The site on this target, a NifU C-terminal domain-containing protein of the NIF FeS cluster assembly system from Candidatus Azambacteria, poses a mixed chemical problem. A largely helical surface of alanine, proline, leucine and isoleucine lies beside glutamate, lysine and arginine, so a binder has to cover nonpolar ground while accommodating charges of both signs. The binder here is a 113-residue nanobody.

Target sequence: MTKDSKAKIRKVLNAIRPALALHAGDVELVDFEKKSGVVTLRLKGGCMACPFSPMTGKEIEKILKREAAEVKKVKIIN

Starting nanobody: QVQLQESGGGLVQPGGSLRLSCAASGTESLSYILGWYRQAPGKERELVASINDDGGAAYAESVEGRFTISRDNVKNTLYLQMNSLKPEDTAMYYCRDFIKNSWGQGTQVTVSS

The predicted pose of the binder on its target:
């Protein structure tokens, strides 16, 4: 269950990485807490500094919640 | 399953313009993040532009300022406006739905004197 959820989360993140890379950005899965459904991500590079990034934390949360039902919230850390 | 169809390619002179379209067929909407790729002969397929569902866009350095990606969520269609075209823009252009990992069959853009 937990392994399946993390694998699904990683698959979604990998699918969007090319779009993040257009601004020299990336994303790292830091943690997933299955009881609360909280995913912790670290946004890197251009995603942190670019005011026009197409992949904000809110956009990534929207995608993850739709693609992985166990995800309830996304938390962004530096 | 979403099937994607590109159109709008063709032969154009340097400095010219083309507008590419990508339409989804079937019962599903385009996903939250879409992009245009291109592949020139002998080269790897490269991402040239991406767009999220609220219109935030990003571009490869080689096309920034010349290309504009847009989407119409009502028509379920993705667009790429290409201005100031150069011979190095010659390639097969593909749309991609990143979440569904869906690709179109491509539309050829040829920029030649």

Every structure and outcome is a computed prediction, with nothing measured at the bench. Numbering runs sequentially along each chain and follows no antibody scheme. Each round applies its swaps to the parent, the best design so far.

At the start, the binder's framework L47 rests on target P18 and L22. In CDR1, Y32 lies across target K62, I63 and R66, while in CDR2, D53 pairs with target K62. From CDR3, F98 meets target P18 and I99 meets target I63.

Round 1 is S50→T + Y59→R, both in CDR2, where S50 sits against target A19 and Y59 grazes target L22. The prediction is essentially unchanged, and the parent stays. T50 reaches target L22 as well as A19, while R59 remains peripheral. At target I63, binder I33 takes over from I99, so the small changes may offset one another.

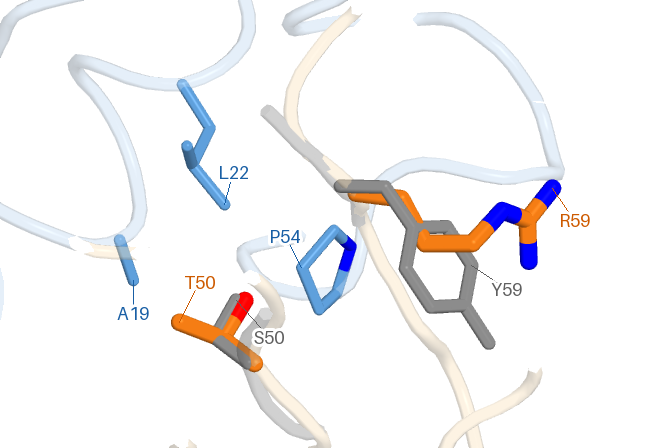
S50→T + Y59→R near target A19, L22 and P54, with old side chains gray, new ones orange and target residues blue. The close-ups each come from a single predicted structure, whose polar contacts are dashed; the text counts only contacts that most of the models share.

Round 2 tries I33→V + A57→V. I33 in CDR1 lightly contacts target I16, A19 and I63, and A57 in CDR2 brushes target H23. The pair is predicted to destabilize the complex and is dropped. No reliable binding arrangement emerges, so contacts cannot explain the loss or assign it to either swap.

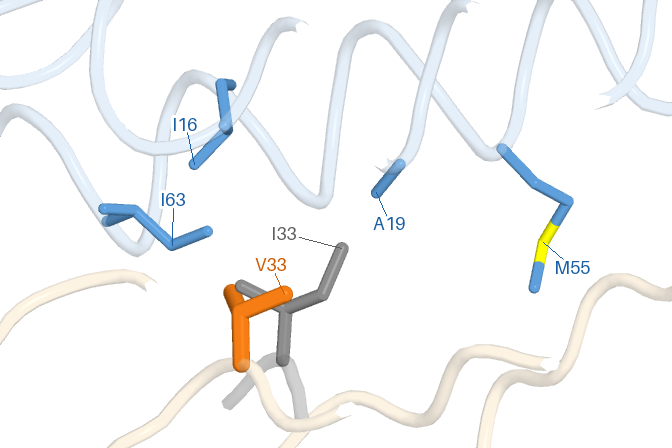
I33→V with target I16, A19, M55 and I63.

Round 3 is Y32→F + S50→E. Y32 lies on target K62, I63 and R66 and hydrogen-bonds to R66, while S50 touches target A19. The predicted effect is neutral, and neither swap is kept. The nanobody shifts, with F32 against target R66 and E50 bonding to the backbone of target A19. Binder D53 and D54 gain salt bridges, but A58 and I99 lose their packing, which suggests an even trade.

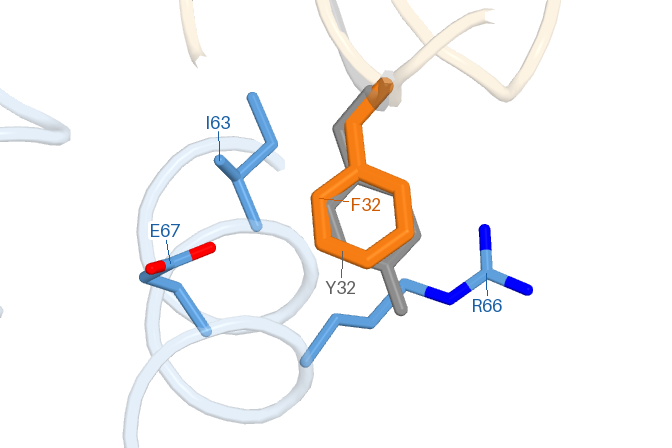
Y32→F near target I63, R66 and E67, with the old binder overlaid on the new pose.

Round 4 takes Y32→F alone, removing the hydroxyl from the ring that meets target K62, I63 and R66. There is no predicted gain or loss, and the parent stands. F32 only skims target E59. Since giving up the tyrosine's contacts costs so little, they probably contribute little net stability.

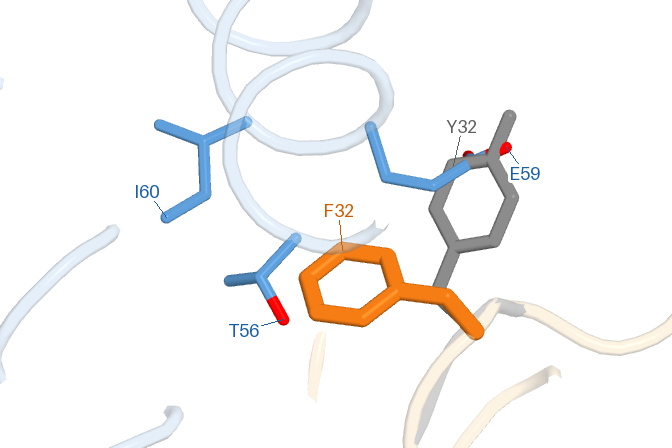
Y32→F near target T56, E59 and I60, with the old binder overlaid on the new pose.

Round 5 is Y32→S + N52→T, replacing the same tyrosine along with a CDR2 asparagine in loose contact with target M55 and E59. The pair is predicted to stabilize the complex and is carried forward. S32 hydrogen-bonds to target E67 through both backbone and side chain, while T52 makes only light contact. Binder I33 settles on target I16, and binder D53 and D54 pair with target R66 and K62 respectively, although CDR3 loses packing. A small hydroxyl side chain may let CDR1 approach the glutamate, but neither swap is tested alone.

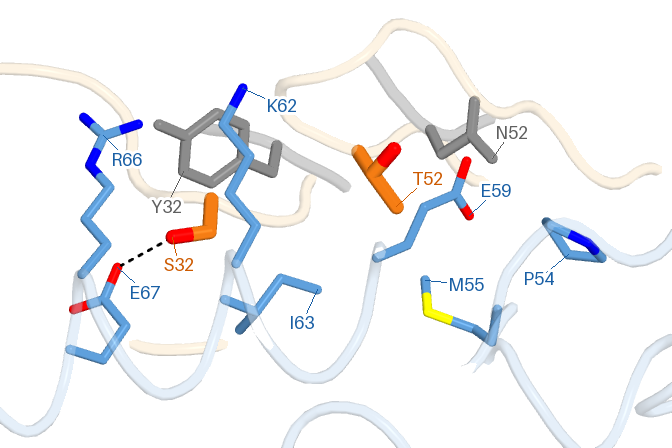
Y32→S + N52→T among target P54, M55, E59, K62, I63, R66 and E67.

Round 6, D53→R, reverses the charge of a CDR2 residue that leans on target R66 and forms a salt bridge with it. The predicted effect is positive, and R53 joins the parent. It still lies against R66, now with like charges close together. Arginines can stack their flat ends, and the swap makes a loop near target E59 less acidic, but the contacts themselves do not explain the gain.

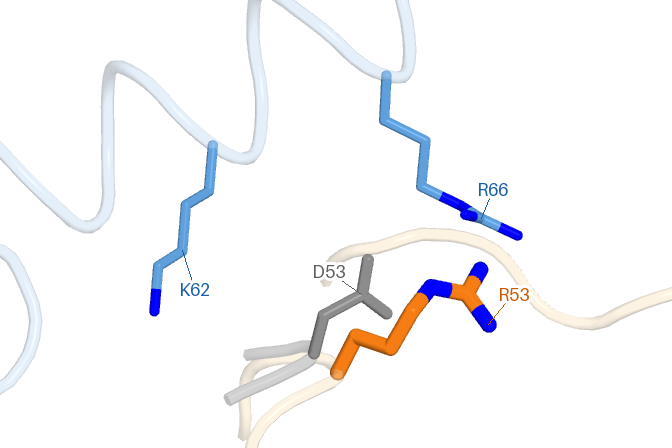
D53→R beside target K62 and R66.

Round 7 combines S31→N + D54→Y. S31 in CDR1 grazes target E67, and D54 in CDR2 bridges to target K62 while close to the like charge of target E59. Predicted stability holds level, so the parent stays. N31 remains marginal, and Y54 spreads over target E59, K62 and I63. Binder I33 and T52 also gain packing, which together with the ring may compensate for losing the salt bridge and the backbone bond from binder S32 to target E67.

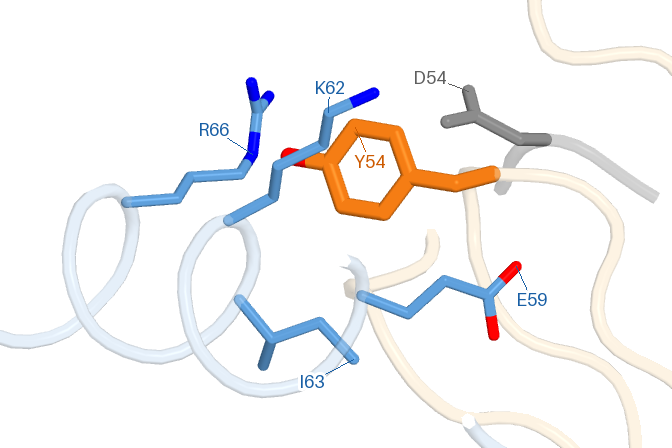
D54→Y with target E59, K62, I63 and R66.

Round 8 is T52→S + Y59→G in CDR2. In the current parent, T52 rests on target M55 and hydrogen-bonds to target E59, while Y59 brushes target L22. The result is a predicted loss, and both are discarded. S52 hardly reaches E59, G59 stays peripheral, and binder S32 loses its backbone bond to target E67. Threonine's methyl group may supply packing and orient the hydroxyl, though glycine could also be loosening the loop.

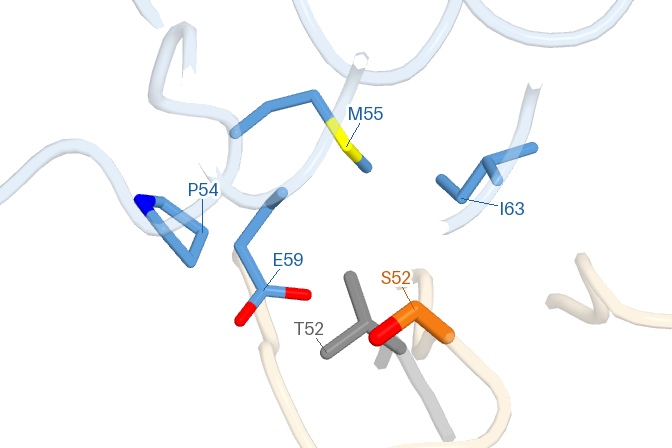
T52→S with target P54, M55, E59 and I63.

Round 9 brings S31→G in CDR1 + A57→P in CDR2, whose old residues make only glancing contact with target E67 and P54 respectively. The prediction hardly moves, and the parent is retained. G31 has no persistent partner, and P57 skims target F52 and P54. Both positions seem tolerant of these changes, even though binder S32 again loses its backbone bond.

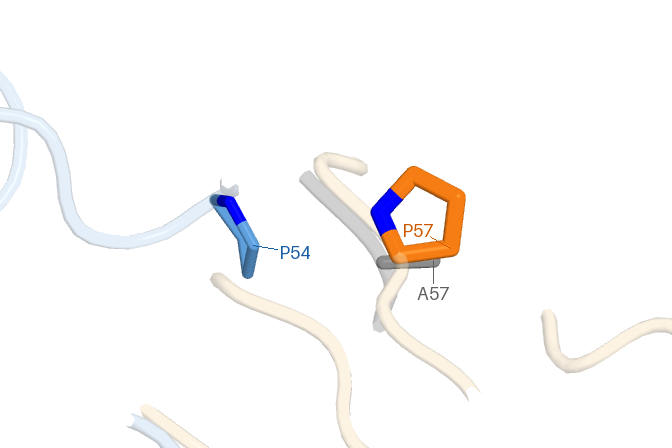
A57→P beside target P54.

Round 10 is D54→S + F98→W. D54 holds the salt bridge to target K62, and F98 in CDR3 lightly touches target A15 and A19. The predicted effect is strongly negative, and the pair is dropped. S54 hydrogen-bonds to target E59, and W98 covers target A15, P18 and A19. Added contact does not ensure a better prediction: the missing salt bridge, the bulky indole or both may be responsible.

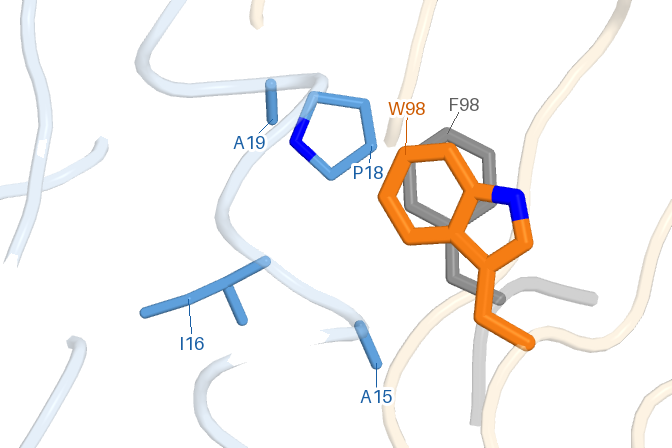
F98→W with target A15, I16, P18 and A19.

Round 11 tries T52→R + G56→L in CDR2, where T52 engages target M55 and E59 and G56 just reaches target P54. The design is predicted to be about as stable as the parent, which stays. The nanobody moves, with R52 touching target A49 and bonding to its backbone, and L56 grazing target H23. Binder S32 leaves target I63 and E67 for hydrogen bonds to target T56 and E59. This looks like a comparable alternative arrangement, and says little about whether arginine fits the parent's.

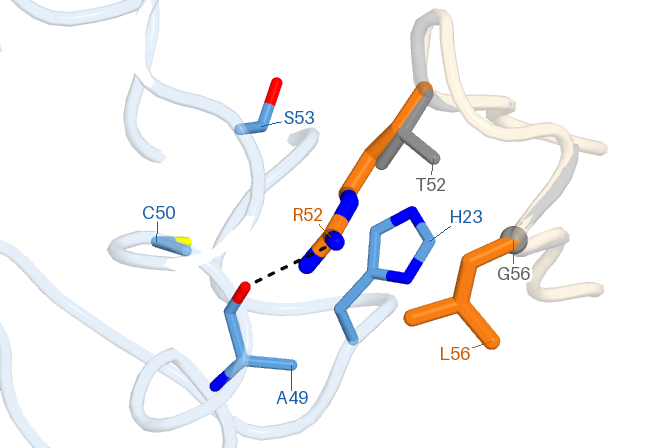
T52→R + G56→L near target H23, A49, C50 and S53, with the old binder overlaid on the new pose.

Round 12 is F98→Q alone, replacing the CDR3 ring that sits loosely by target A15 and A19. It gives a predicted gain and becomes the parent. Q98 lies against target A15 and hydrogen-bonds to its backbone. Binder I99 also reaches A15 and binder I33 meets target I63, although T52 loses its bond to target E59. A flexible amide probably suits this spot because it can satisfy a backbone group, which neither aromatic side chain does in these models.

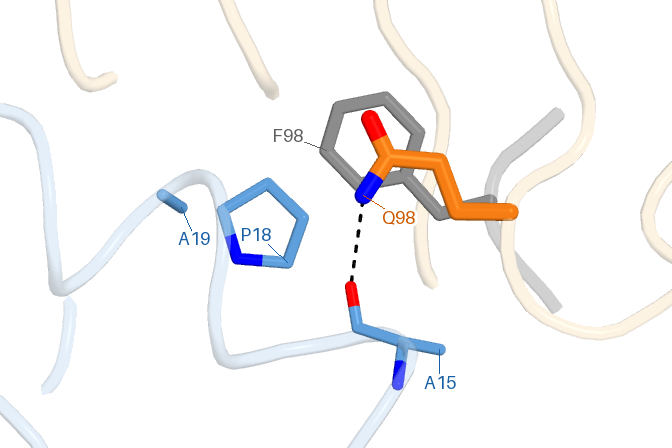
F98→Q with target A15, P18 and A19.

Round 13 tests Y59→R by itself, at a CDR2 position on the fringe of target L22 and H23. The predicted effect is negligible, and tyrosine stays. R59 makes the same faint contacts, and binder T52 regains its bond to target E59. Position 59 seems too peripheral for the choice between these two side chains to matter.

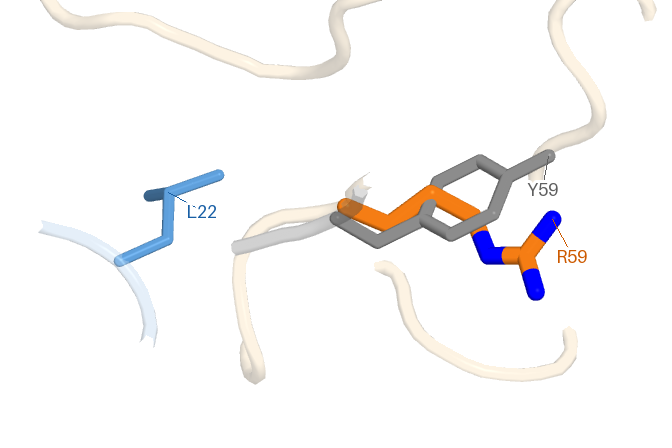
Y59→R beside target L22.

Round 14 is S31→H + R53→W. S31 in CDR1 brushes target E67, and R53 in CDR2 lies along target R66. Together the swaps are predicted to destabilize the complex severely, and they are discarded. W53 still contacts R66, and H31 makes a backbone hydrogen bond with that same arginine. Binder S32, however, loses both its packing on target I63 and its hydrogen bonding to target E67. Either ring may displace CDR1, and this fuller disengagement plausibly costs more than the backbone bond alone.

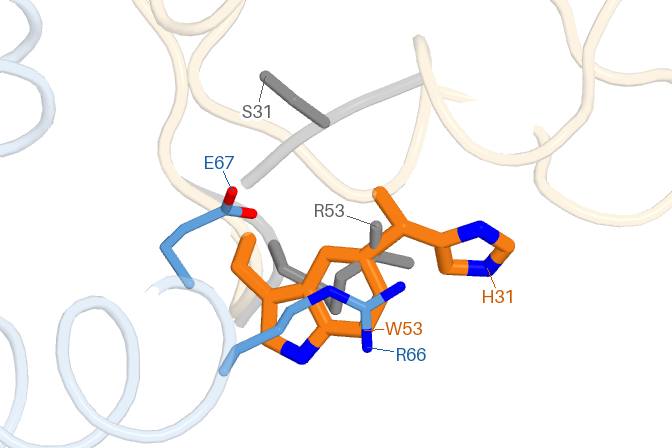
S31→H + R53→W near target R66 and E67.

Round 15 pairs I33→V + G56→V. I33 in CDR1 now sits on target A15, I16 and I63, while G56 in CDR2 has no lasting target contact. The predicted effect is positive, and both swaps enter the parent. V33 keeps the same partners, V56 adds packing against target P54 and E59, and binder T52 now both rests on and bonds to E59. The new contacts point toward V56 filling a gap, though its share is not isolated. V33, part of the losing pair in round 2, is acceptable in this setting.

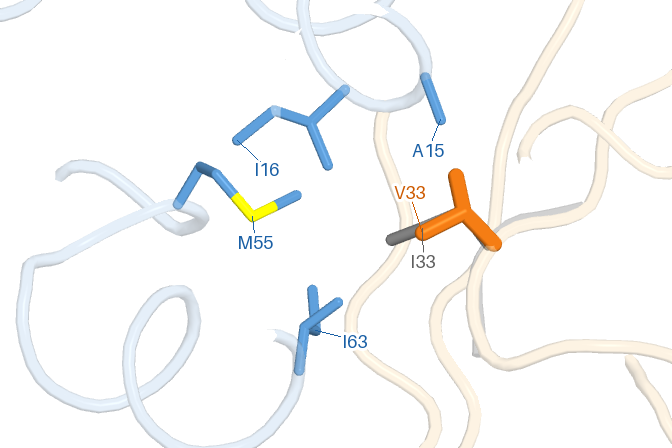
I33→V among target A15, I16, M55 and I63.

Round 16 takes D54→S alone, removing the CDR2 carboxylate that pairs with target K62 near target E59. A large predicted loss follows, and aspartate stays. S54 merely grazes target R66. The salt bridge apparently outweighs any repulsion from E59, and serine lacks the broad surface that may have compensated for tyrosine in round 7. This swap could also account for much of the loss in round 10.

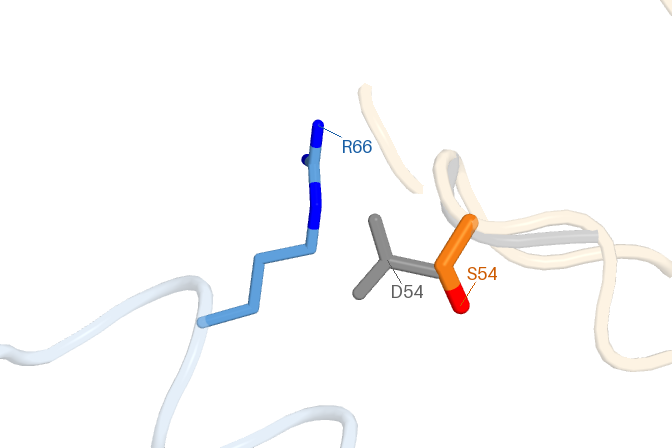
D54→S near target R66, with the old binder overlaid on the new pose.

Round 17 is S32→H + V56→R. S32 in CDR1 nestles against target I63 and E67 and hydrogen-bonds to E67, while V56 in CDR2 covers target P54 and E59. The predicted effect is negative, so the parent stands. H32 contacts target I63 and R66 but gives up E67, R56 keeps only E59, and binder T52 comes off target I63. Lost hydrogen bonds, lost nonpolar packing or both could explain the decline.

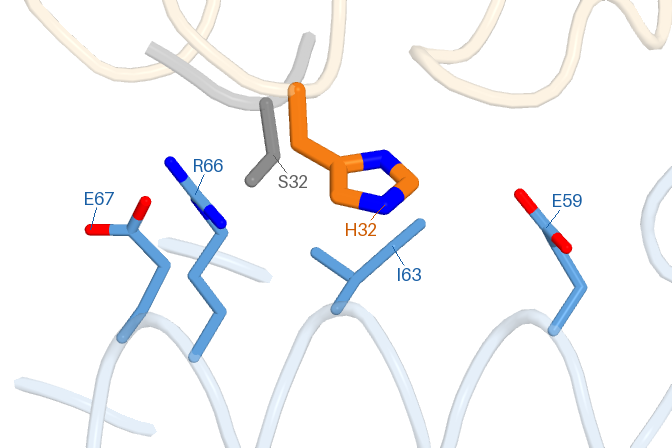
S32→H with target E59, I63, R66 and E67.

The best design overall comes from round 15 and carries Y32→S + I33→V + N52→T + D53→R + G56→V + F98→Q. Its predicted gain over the start is large, and its interface is modelled with confidence.

Final nanobody: QVQLQESGGGLVQPGGSLRLSCAASGTESLSSVLGWYRQAPGKERELVASITRDGVAAYAESVEGRFTISRDNVKNTLYLQMNSLKPEDTAMYYCRDQIKNSWGQGTQVTVSS

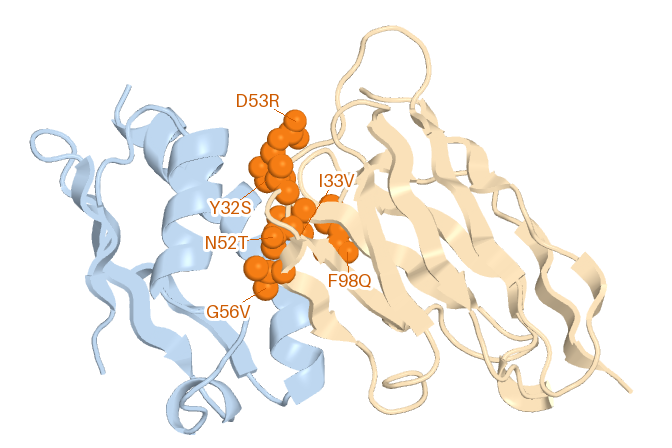
The whole final complex, with the target pale blue, the binder pale orange and side chains that differ from the start as orange spheres.

Against this target, the predictions favor compact nonpolar contacts flanked by well-placed polar groups. In CDR1, that means a small hydrogen-bond donor at 32, serine, facing target E67, and a branched aliphatic residue at 33 over target A15, I16 and I63. In CDR2, they favor threonine at 52 against target M55, E59 and I63, aspartate at 54 for target K62, and valine at 56 on target P54 and E59. Arginine is preferred to aspartate at 53, for unclear reasons, despite target R66. In CDR3, glutamine at 98 reaches the backbone of target A15, with I99 packing alongside, and framework L47, never varied, covers target P18 and L22. Single swaps support the choices at 53, 54 and 98, while those at 32, 33, 52 and 56 rest on pairs.

The clearest thing to avoid is removing the binder's salt bridge to target K62 with no packing to replace it. The predictions also disfavor combinations that pull binder position 32 off target E67 without giving it new hydrogen-bond partners, or that trim positions 52 and 59 together. The swaps tried at the binder's peripheral positions 31, 57 and 59 appear in no predicted gain, and neither does any newly introduced aromatic ring.